Editing a minibinder against a C-type lectin from Eriocheir sinensis

The chemical problem at this site was to cover a surface of mixed character. On this C-type lectin from the crab Eriocheir sinensis, a short helix and its neighbours placed small side chains, hydrophobic groups and opposite charges close together. A binder had to bury the nonpolar parts while supplying partners for any polar groups that it shielded from water.

Target sequence, possibly one domain of the protein: MKWTAVFAVAAALVCLAPAETRADCPPGWDNVNDETEAVLCFHFRRAKATWDATLSYCNALGGILAKLTDTLHQKILRHIGEESEAFWIGGTDLSVEGRWVWVNDGSEIPKGPPHWFLCDNEPQGGSKKNCLCLFPPDFYFHACTCDHLYYGICQL

Starting minibinder, 66 residues: QLPPSTRYQRFYNFASAVLEVNPRSTPEQFLARARRFARNYPGLGQTEDDIREKLAIFEELRRRLQ

Backbone model:
């Protein structure tokens, strides 16, 4: 008589332990990709705060204030839906006026289409508007006053 | 806004956010968050002295909110 059944059961329990086969976002985070192997987790904070407080909140959750490059901006718009409040994201020109950067890595944010609202020549407002927001109803990039109380978007 | 006159407010916001997300945060968990912030935003120039100052504010807030 062989003891192979006992060892097979033990091996099966070890093999059933890997959690990395589940590519879901953590609780409270949304996957902005509909159907894909690539999970892309964002958190939509629907509580108003200043830009700096939102930056700190995203970090406390384990993420960053969102860096919306390339197609990420459009993906986010599908999850905002119809909303009347602006959302803070991770852009600023606080270091050098008129030079907009993503705060997490200092990479430059190109002006013009497709991200910036062009009808009022965004970014505008000079040294009074130094933080980047998505502004309703179309949620293009706008220069916004950093002390305003808006919603926020965090990214893992 | 990052002017020198708002430095305390930024550190207060940071400590307050950690307690908002997890009211039972320990000093060790807080330091992990502060060090991750420094890694995630290297252009903000957060030093170990800044992190210690943040910790002092966190400990004061934690004591007052209990």
């Amino acid at each position: 008589m062989k003891w192979t059944a006992v060892f097979a059961v033990a091996a099966a329990l070890v093999c059933l332990a890997p959690a990395e086969t589940r590519a879901d976002c953590p609780p409270g985070w949304d996957n902005v990709n509909d159907e894909t192997e690539a999970v892309l987790c964002f958190h939509f904070r629907r509580a108003k705060a200043t830009w700096d407080a939102t930056l700190s909140y995203c970090n406390a959750l384990g993420g960053i204030l969102a860096k919306l490059t390339d197609t990420l901006h459009q993906k986010i718009l599908r999850h905002i839906g119809e909303e009347s409040e602006a959302f803070w994201i991770g852009g600023t020109d606080l270091s050098v006026e008129g030079r907009w950067v993503w705060v997490n890595d200092g990479s430059e944010i190109p002006k013009g289409p497709p991200h910036w609202f062009l009808c009022d020549n965004e970014p505008q407002g000079g040294s009074k508007k130094n933080c980047l927001c998505l502004f309703p109803p179309d949620f293009y990039f706008h220069a916004c006053t950093c002390d305003h109380l808006y919603y926020g978007i965090c990214q893992l | 806004q990052l002017p020198p006159s708002t430095r305390y407010q930024r550190f207060y916001n940071f400590a307050s956010a950690v307690l908002e997300v997890n009211p039972r945060s320990t000093p060790e968990q807080f330091l992990a968050r502060a060090r991750r912030f420094a890694r995630n935003y290297p252009g903000l120039g957060q030093t170990e002295d800044d992190i210690r100052e943040k910790l002092a504010i966190f400990e004061e807030l934690r004591r007052r909110l209990q």

All structures here were predicted, and the binding outcomes were computed from them rather than measured.

In the starting model, the binder's first helix lay along the target helix, meeting Asp52, Ala53, Ser56, Tyr57, Ala60 and Leu61, and also reached Arg45 on a strand. The binder's second helix and the loop after it covered the target's Leu55, Asn59 and nearby loop residues, including Val103 and Asn104. Each mutant was made from, and compared with, the working design, meaning the best one up to that point.

Mutant 1. Q9M and R10D together had a strongly negative predicted effect. Both positions lay in the binder's first helix, where Gln9 had no steady contact and Arg10 rested against the target's Asp52. The mutant could not be placed on the target with confidence. Putting one carboxylate beside another may have caused repulsion, although the methionine could also have contributed. The starting sequence remained the working design.

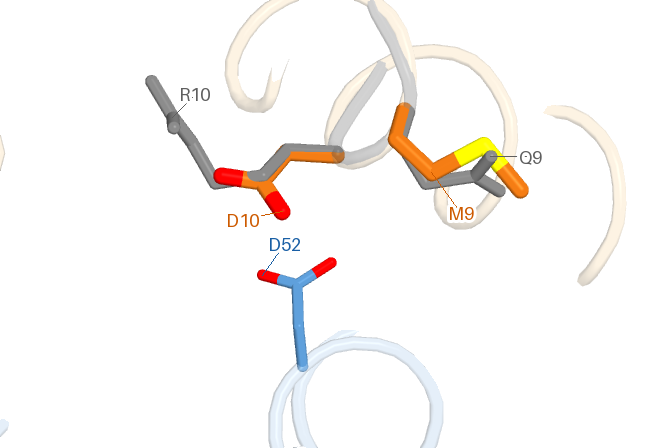
Q9M and R10D laid onto the earlier pose near target Asp52, with old side chains in gray, new ones in orange and target residues in blue. Here and below, any dashes link polar atoms that lie close in one sampled model; the text goes by what most predictions agree on, which may be fewer bonds.

Mutant 2. With N13S, predicted binding was much weaker. Asn13, in the binder's first helix, had hydrogen-bonded to the target's Asp52 and packed against Ala53, whereas the serine mutant had no reliable pose. Serine can also donate a hydrogen bond, but it is shorter and probably could not do both jobs from this position. Asn13 was retained.

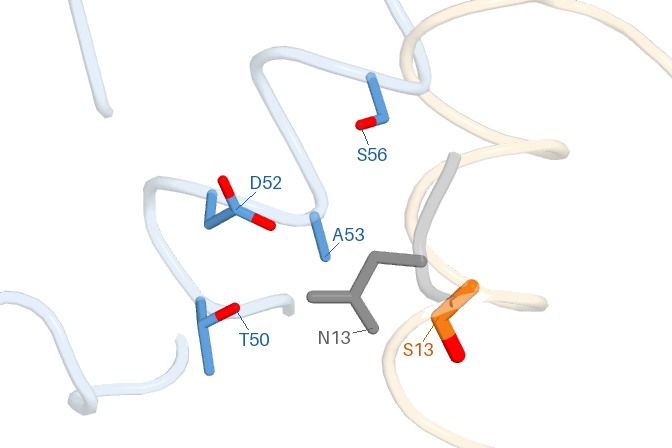
N13S laid onto the earlier pose, beside target Thr50, Asp52, Ala53 and Ser56.

Mutant 3. V21I made predicted binding far weaker. Val21, at the end of the binder's first helix, had nestled against the target's Tyr57, Ala60 and Leu61. The mutant adopted a different pose, in which Ile21 had no steady contact. Isoleucine keeps valine's hydrophobic, branched character and adds just one carbon, so the result suggested a close fit with little spare room. The edit was dropped.

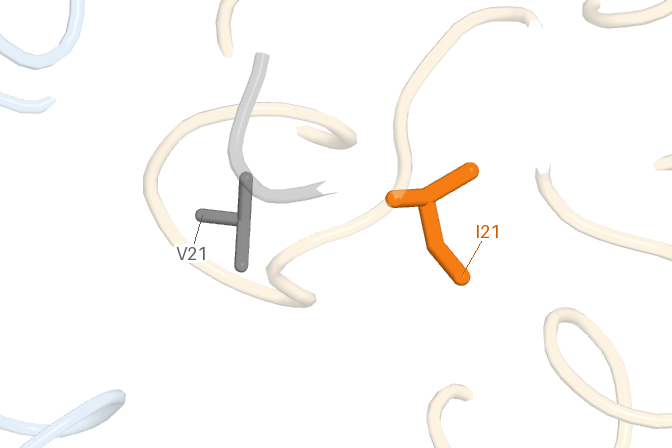
V21I with the old binder laid onto the new pose, where no target residue is near enough to be drawn.

Mutant 4. The predicted effect of F37M was large and negative. In the binder's second helix, Phe37 had packed against the target's Leu55 and Asn59, and its backbone had hydrogen-bonded to Asn59. With methionine, the placement of the binder became uncertain. A flexible chain may have been a poor substitute for a broad, rigid ring, either against the target or in supporting the binder's own helices. Phe37 stayed.

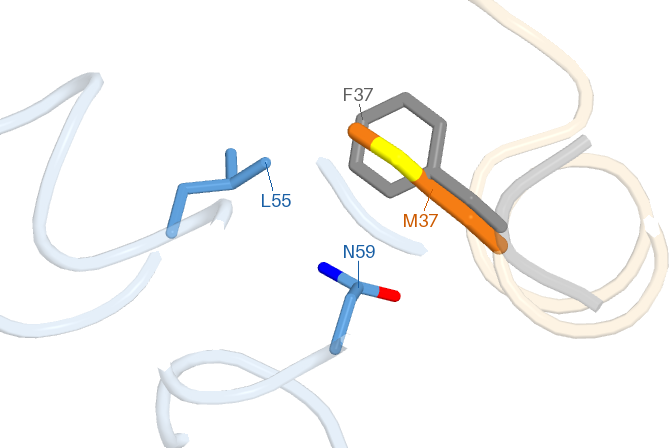
F37M with target Leu55 and Asn59.

Mutant 5. Combining F14Y with E20I gave much weaker predicted binding. In the binder's first helix, Phe14 had touched the target's Ser56, while Glu20 had formed a salt bridge with Arg45 and leaned on Tyr57. No dependable pose emerged for the mutant. Isoleucine could not pair with arginine, and tyrosine added a hydroxyl that needed space and a partner, but their effects could not be separated. Neither edit was kept.

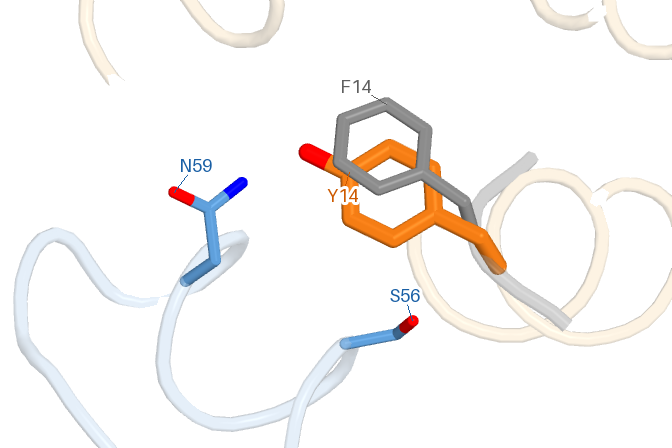
F14Y laid onto the earlier pose, near target Ser56 and Asn59.

Mutant 6. E20V, on its own, had a sharply negative predicted effect. The binder lost the carboxylate that had paired with the target's Arg45, along with the longer chain that had lain against Tyr57, and it no longer docked with confidence. The missing charge was a plausible cause, though valine is also less suited to a helix than glutamate. The working design was unchanged.

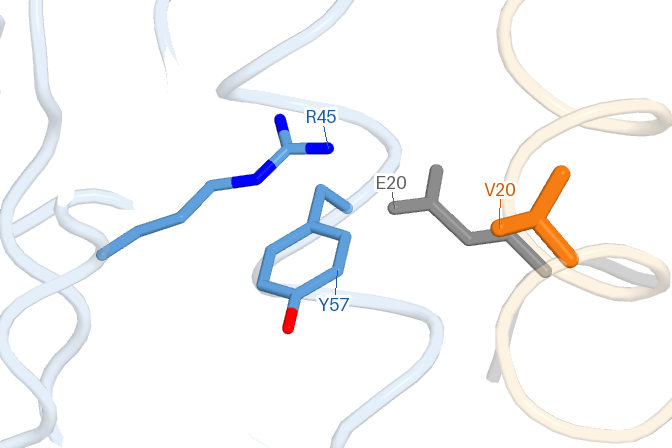
E20V laid onto the earlier pose, facing target Arg45 and Tyr57.

Mutant 7. Predicted binding became far weaker with R33F. Arg33, in the binder's second helix, had packed against the target's Ala60 and hydrogen-bonded to that residue's backbone, while its own backbone bonded to Asn59. The phenylalanine mutant had no trustworthy pose. Backbone carbonyls near the end of a helix often welcome hydrogen-bond donors, and a bulky ring with none to offer may have suited this spot poorly. Arg33 was kept.

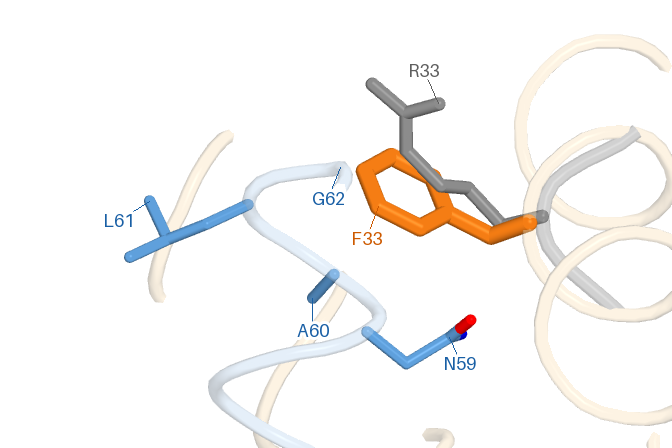
R33F laid onto the earlier pose, next to target Asn59, Ala60, Leu61 and Gly62.

Mutant 8. For E20D, the predicted effect was strongly negative. The edit preserved the binder's negative charge but shortened the side chain that had reached the target's Arg45 and Tyr57, and the pose became unreliable. Read alongside E20V, this suggested that the position needed both a carboxylate and enough length to deliver it. Glutamate stayed in place.

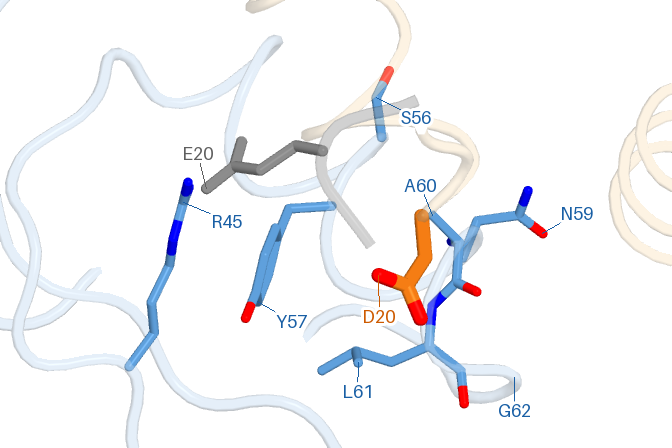
E20D laid onto the earlier pose, with target residues including Arg45, Ser56 and Tyr57.

Mutant 9. N22H gave stronger predicted binding. Asn22, in the loop after the binder's first helix, had made no steady contact, whereas His22 hydrogen-bonded to the backbone of the target's Ala60. The imidazole ring apparently presented a donor where the shorter amide could not. Along the binder's second helix, packing was lost between Arg33 and the target's Ala60, Arg36 and Gly62, and Asn40 and Ile64. The new bond may have outweighed those losses, and this mutant became the working design.

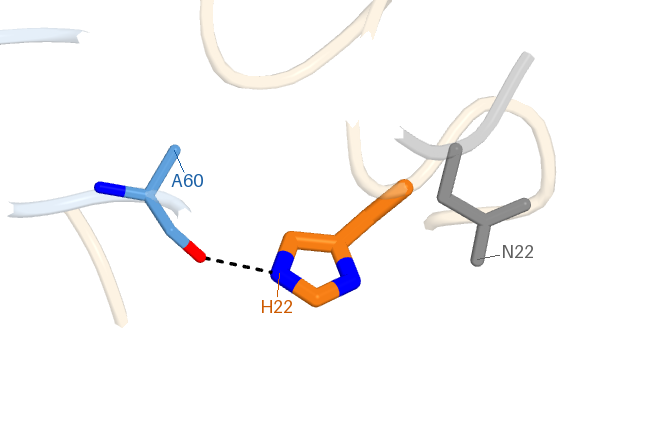
N22H with target Ala60.

Mutant 10. N13S, now in the presence of His22, left predicted binding much weaker. The binder's Asn13 had still been bonded to the target's Asp52 and packed against Ala53, and serine again left the pose in doubt. His22, near the opposite end of the helix, evidently could not compensate. The edit was discarded.

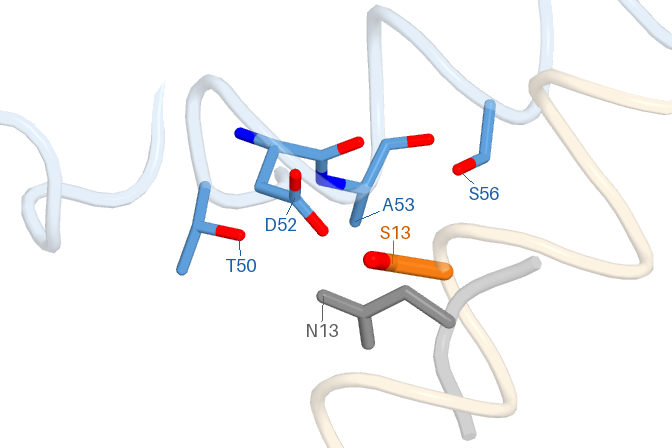
N13S laid onto the pose of the His22 design, near target Thr50, Asp52, Ala53 and Ser56.

Mutant 11. The predicted effect of N40Q was positive. Asn40, at the end of the binder's second helix, had only grazed the target's Asn59 and Asn104, and Gln40 made only light contact with Asn104. These contacts did not explain the gain. Glutamine carries the same amide on a longer chain and generally favors helices more than asparagine, either of which might have helped. N40Q joined N22H in the working design.

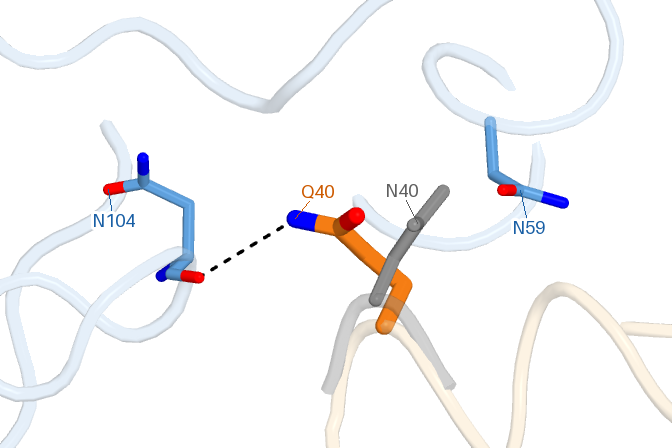
N40Q with target Asn59 and Asn104.

Mutant 12. With A17I and V21T together, predicted binding was far weaker. The binder's Ala17 had sat against the target's Ser56, and Val21 against Tyr57, Ala60 and Leu61, but the mutant could not be positioned reliably. Isoleucine may have crowded the gap between the helices, while threonine brought a hydroxyl to a largely nonpolar patch. Either edit or both could have been responsible, and neither was carried forward.

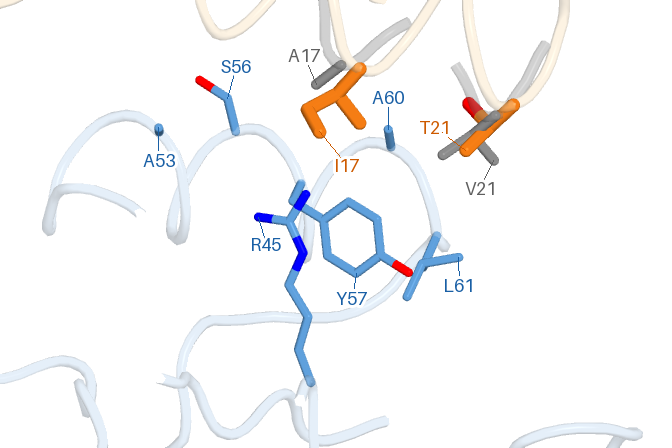
A17I and V21T laid onto the earlier pose, with target residues including Ser56, Tyr57, Ala60 and Leu61.

Mutant 13. N13S, made with both His22 and Gln40 present, had a large negative predicted effect. Replacing the binder residue that bonded to the target's Asp52 and touched Ala53 once more left no convincing pose. The same result in three backgrounds supported the idea that asparagine's shape and amide mattered here. Asn13 remained.

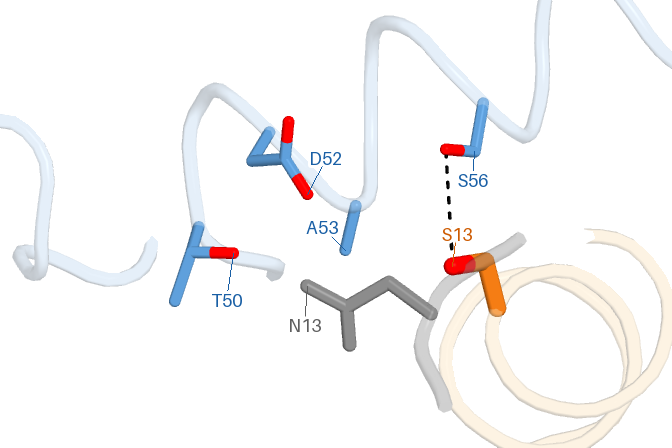
N13S with target Thr50, Asp52, Ala53 and Ser56.

Mutant 14. Pairing N13M with F14Y made predicted binding much weaker. The binder's Asn13 had held the target's Asp52 and Ala53, while Phe14 by now only brushed Ser56 and Asn59. The mutant's docking was uncertain. Methionine had length but no donor for the carboxylate, which fitted the need for an amide suggested by N13S. Since F14Y was never tried alone, its share was unknown. Both edits were set aside.

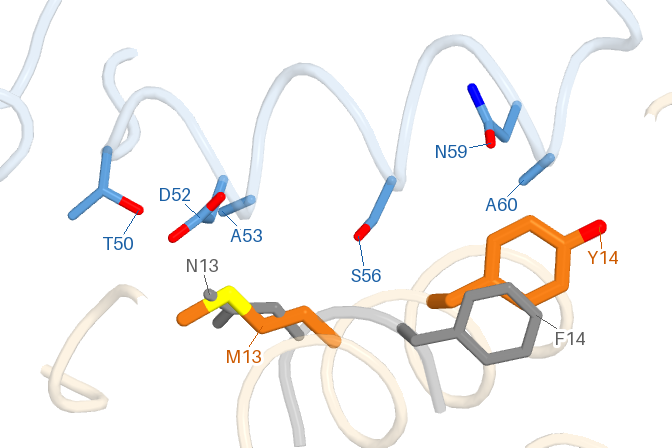
N13M and F14Y with target residues including Asp52, Ala53, Ser56 and Asn59.

Mutant 15. F14V had a strongly negative predicted effect. Where the binder's Phe14 had only skimmed the target's Ser56 and Asn59, Val14 packed against Ala53 and Ser56 in a shifted pose. The binder's Arg10 gained a salt bridge to Asp52, Leu44 met Trp51, and Ala17 moved from Ser56 to Tyr57. However, Asn13 lost its hold on both Asp52 and Ala53. The phenyl ring may have helped set the helix's position, which the new contacts could not make up for. Phe14 was retained.

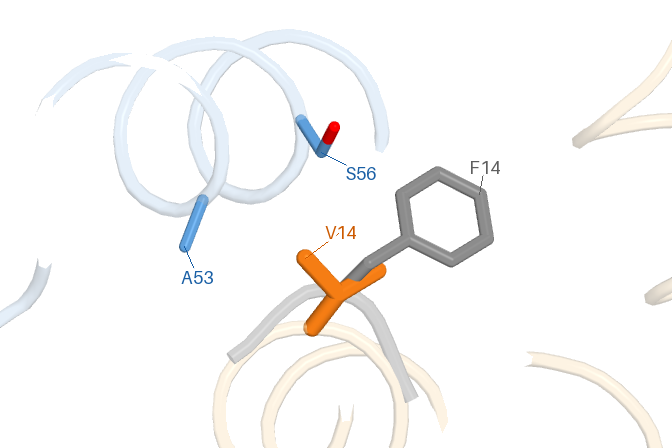
F14V with the old binder laid onto the new pose, beside target Ala53 and Ser56.

Mutant 16. Under E20L, predicted binding was far weaker. The binder's Leu20 still packed against the target's Tyr57, as glutamate had, but the salt bridge to Arg45 was gone. Because leucine suits helices and preserved the packing, this pointed more clearly to the charge pair. A need for a carboxylate with sufficient reach also fitted the isoleucine, valine and aspartate mutants. The working design kept Glu20.

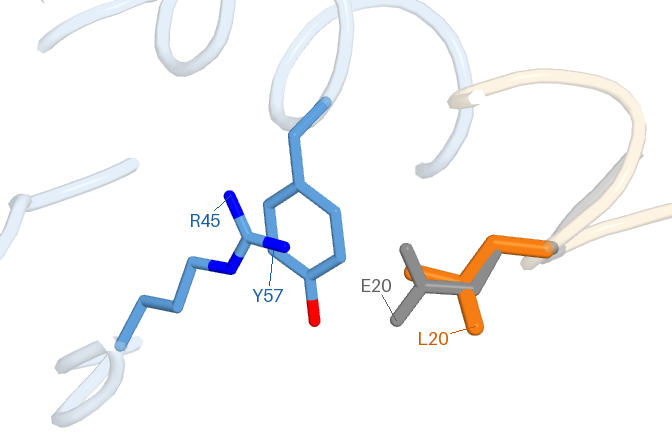
E20L with target Arg45 and Tyr57.

Mutant 17. L44R and L65R together made predicted binding stronger. Leu44, in the loop after the binder's second helix, had touched the target's Val103 in the starting model but had no steady contact in the working design. Arg44 formed a salt bridge with the target's Asp52 and packed against Leu55, a natural use of a charged tip on a long aliphatic stem. The binder's Arg10 also gained a salt bridge to Asp52. Position 65, in the third helix, had no steady contact before or after. The contacts made L44R the likelier contributor, but neither edit was tested alone, and both were carried forward.

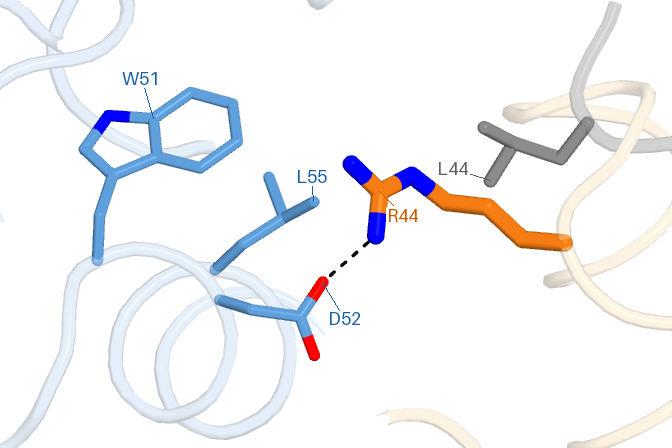
L44R with the old binder laid onto the new pose, near target Trp51, Asp52 and Leu55.

The best design overall was mutant 17, which carried N22H, N40Q, L44R and L65R. Its predicted binding was much stronger than that of the starting design, and its interface was modelled with confidence. In this model the binder's Gln40 hydrogen-bonded to the backbone of the target's Asn104.

Final sequence: QLPPSTRYQRFYNFASAVLEVHPRSTPEQFLARARRFARQYPGRGQTEDDIREKLAIFEELRRRRQ

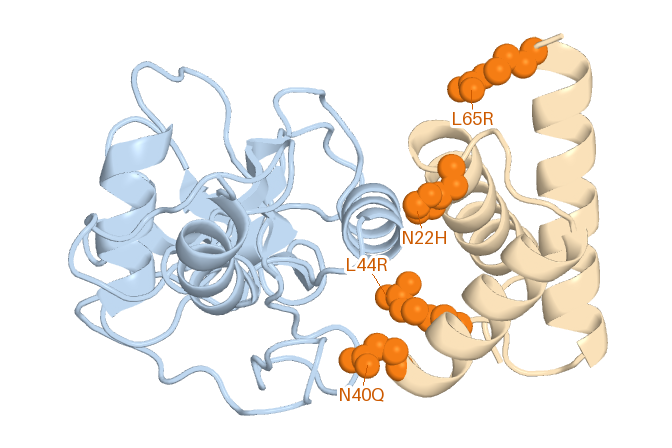
The whole final complex, with the target in pale blue, the binder in pale orange and side chains that differ from the start as orange spheres.

For this target, the predictions favored a closely fitted first helix with polar partners at both ends. At one end, the target's Asp52 was met by the amide of binder Asn13 and the positive charges of Arg10 and Arg44. At the other, the target's Arg45 called for the charge and reach of glutamate at binder position 20. The favored binder kept a small Ala17 against the target's Ser56 and a compact, nonpolar Val21 against Tyr57, Ala60 and Leu61. Binder Phe37 and Tyr41 covered the target's Asn59, Leu55 and Val103, while His22 and Gln40 offered hydrogen bonds to exposed target backbone.

The predictions argued against shortening Asn13, shortening or neutralizing Glu20, enlarging Val21, exchanging Phe14 or Phe37 for nonaromatic residues, and replacing Arg33 with a hydrophobic ring. Acid at binder position 10 and bulk at 17 were also suspect, though each was tried only alongside another edit. The favored approach was to preserve the central fit and to place longer polar or charged side chains at edge positions that had been making little contact.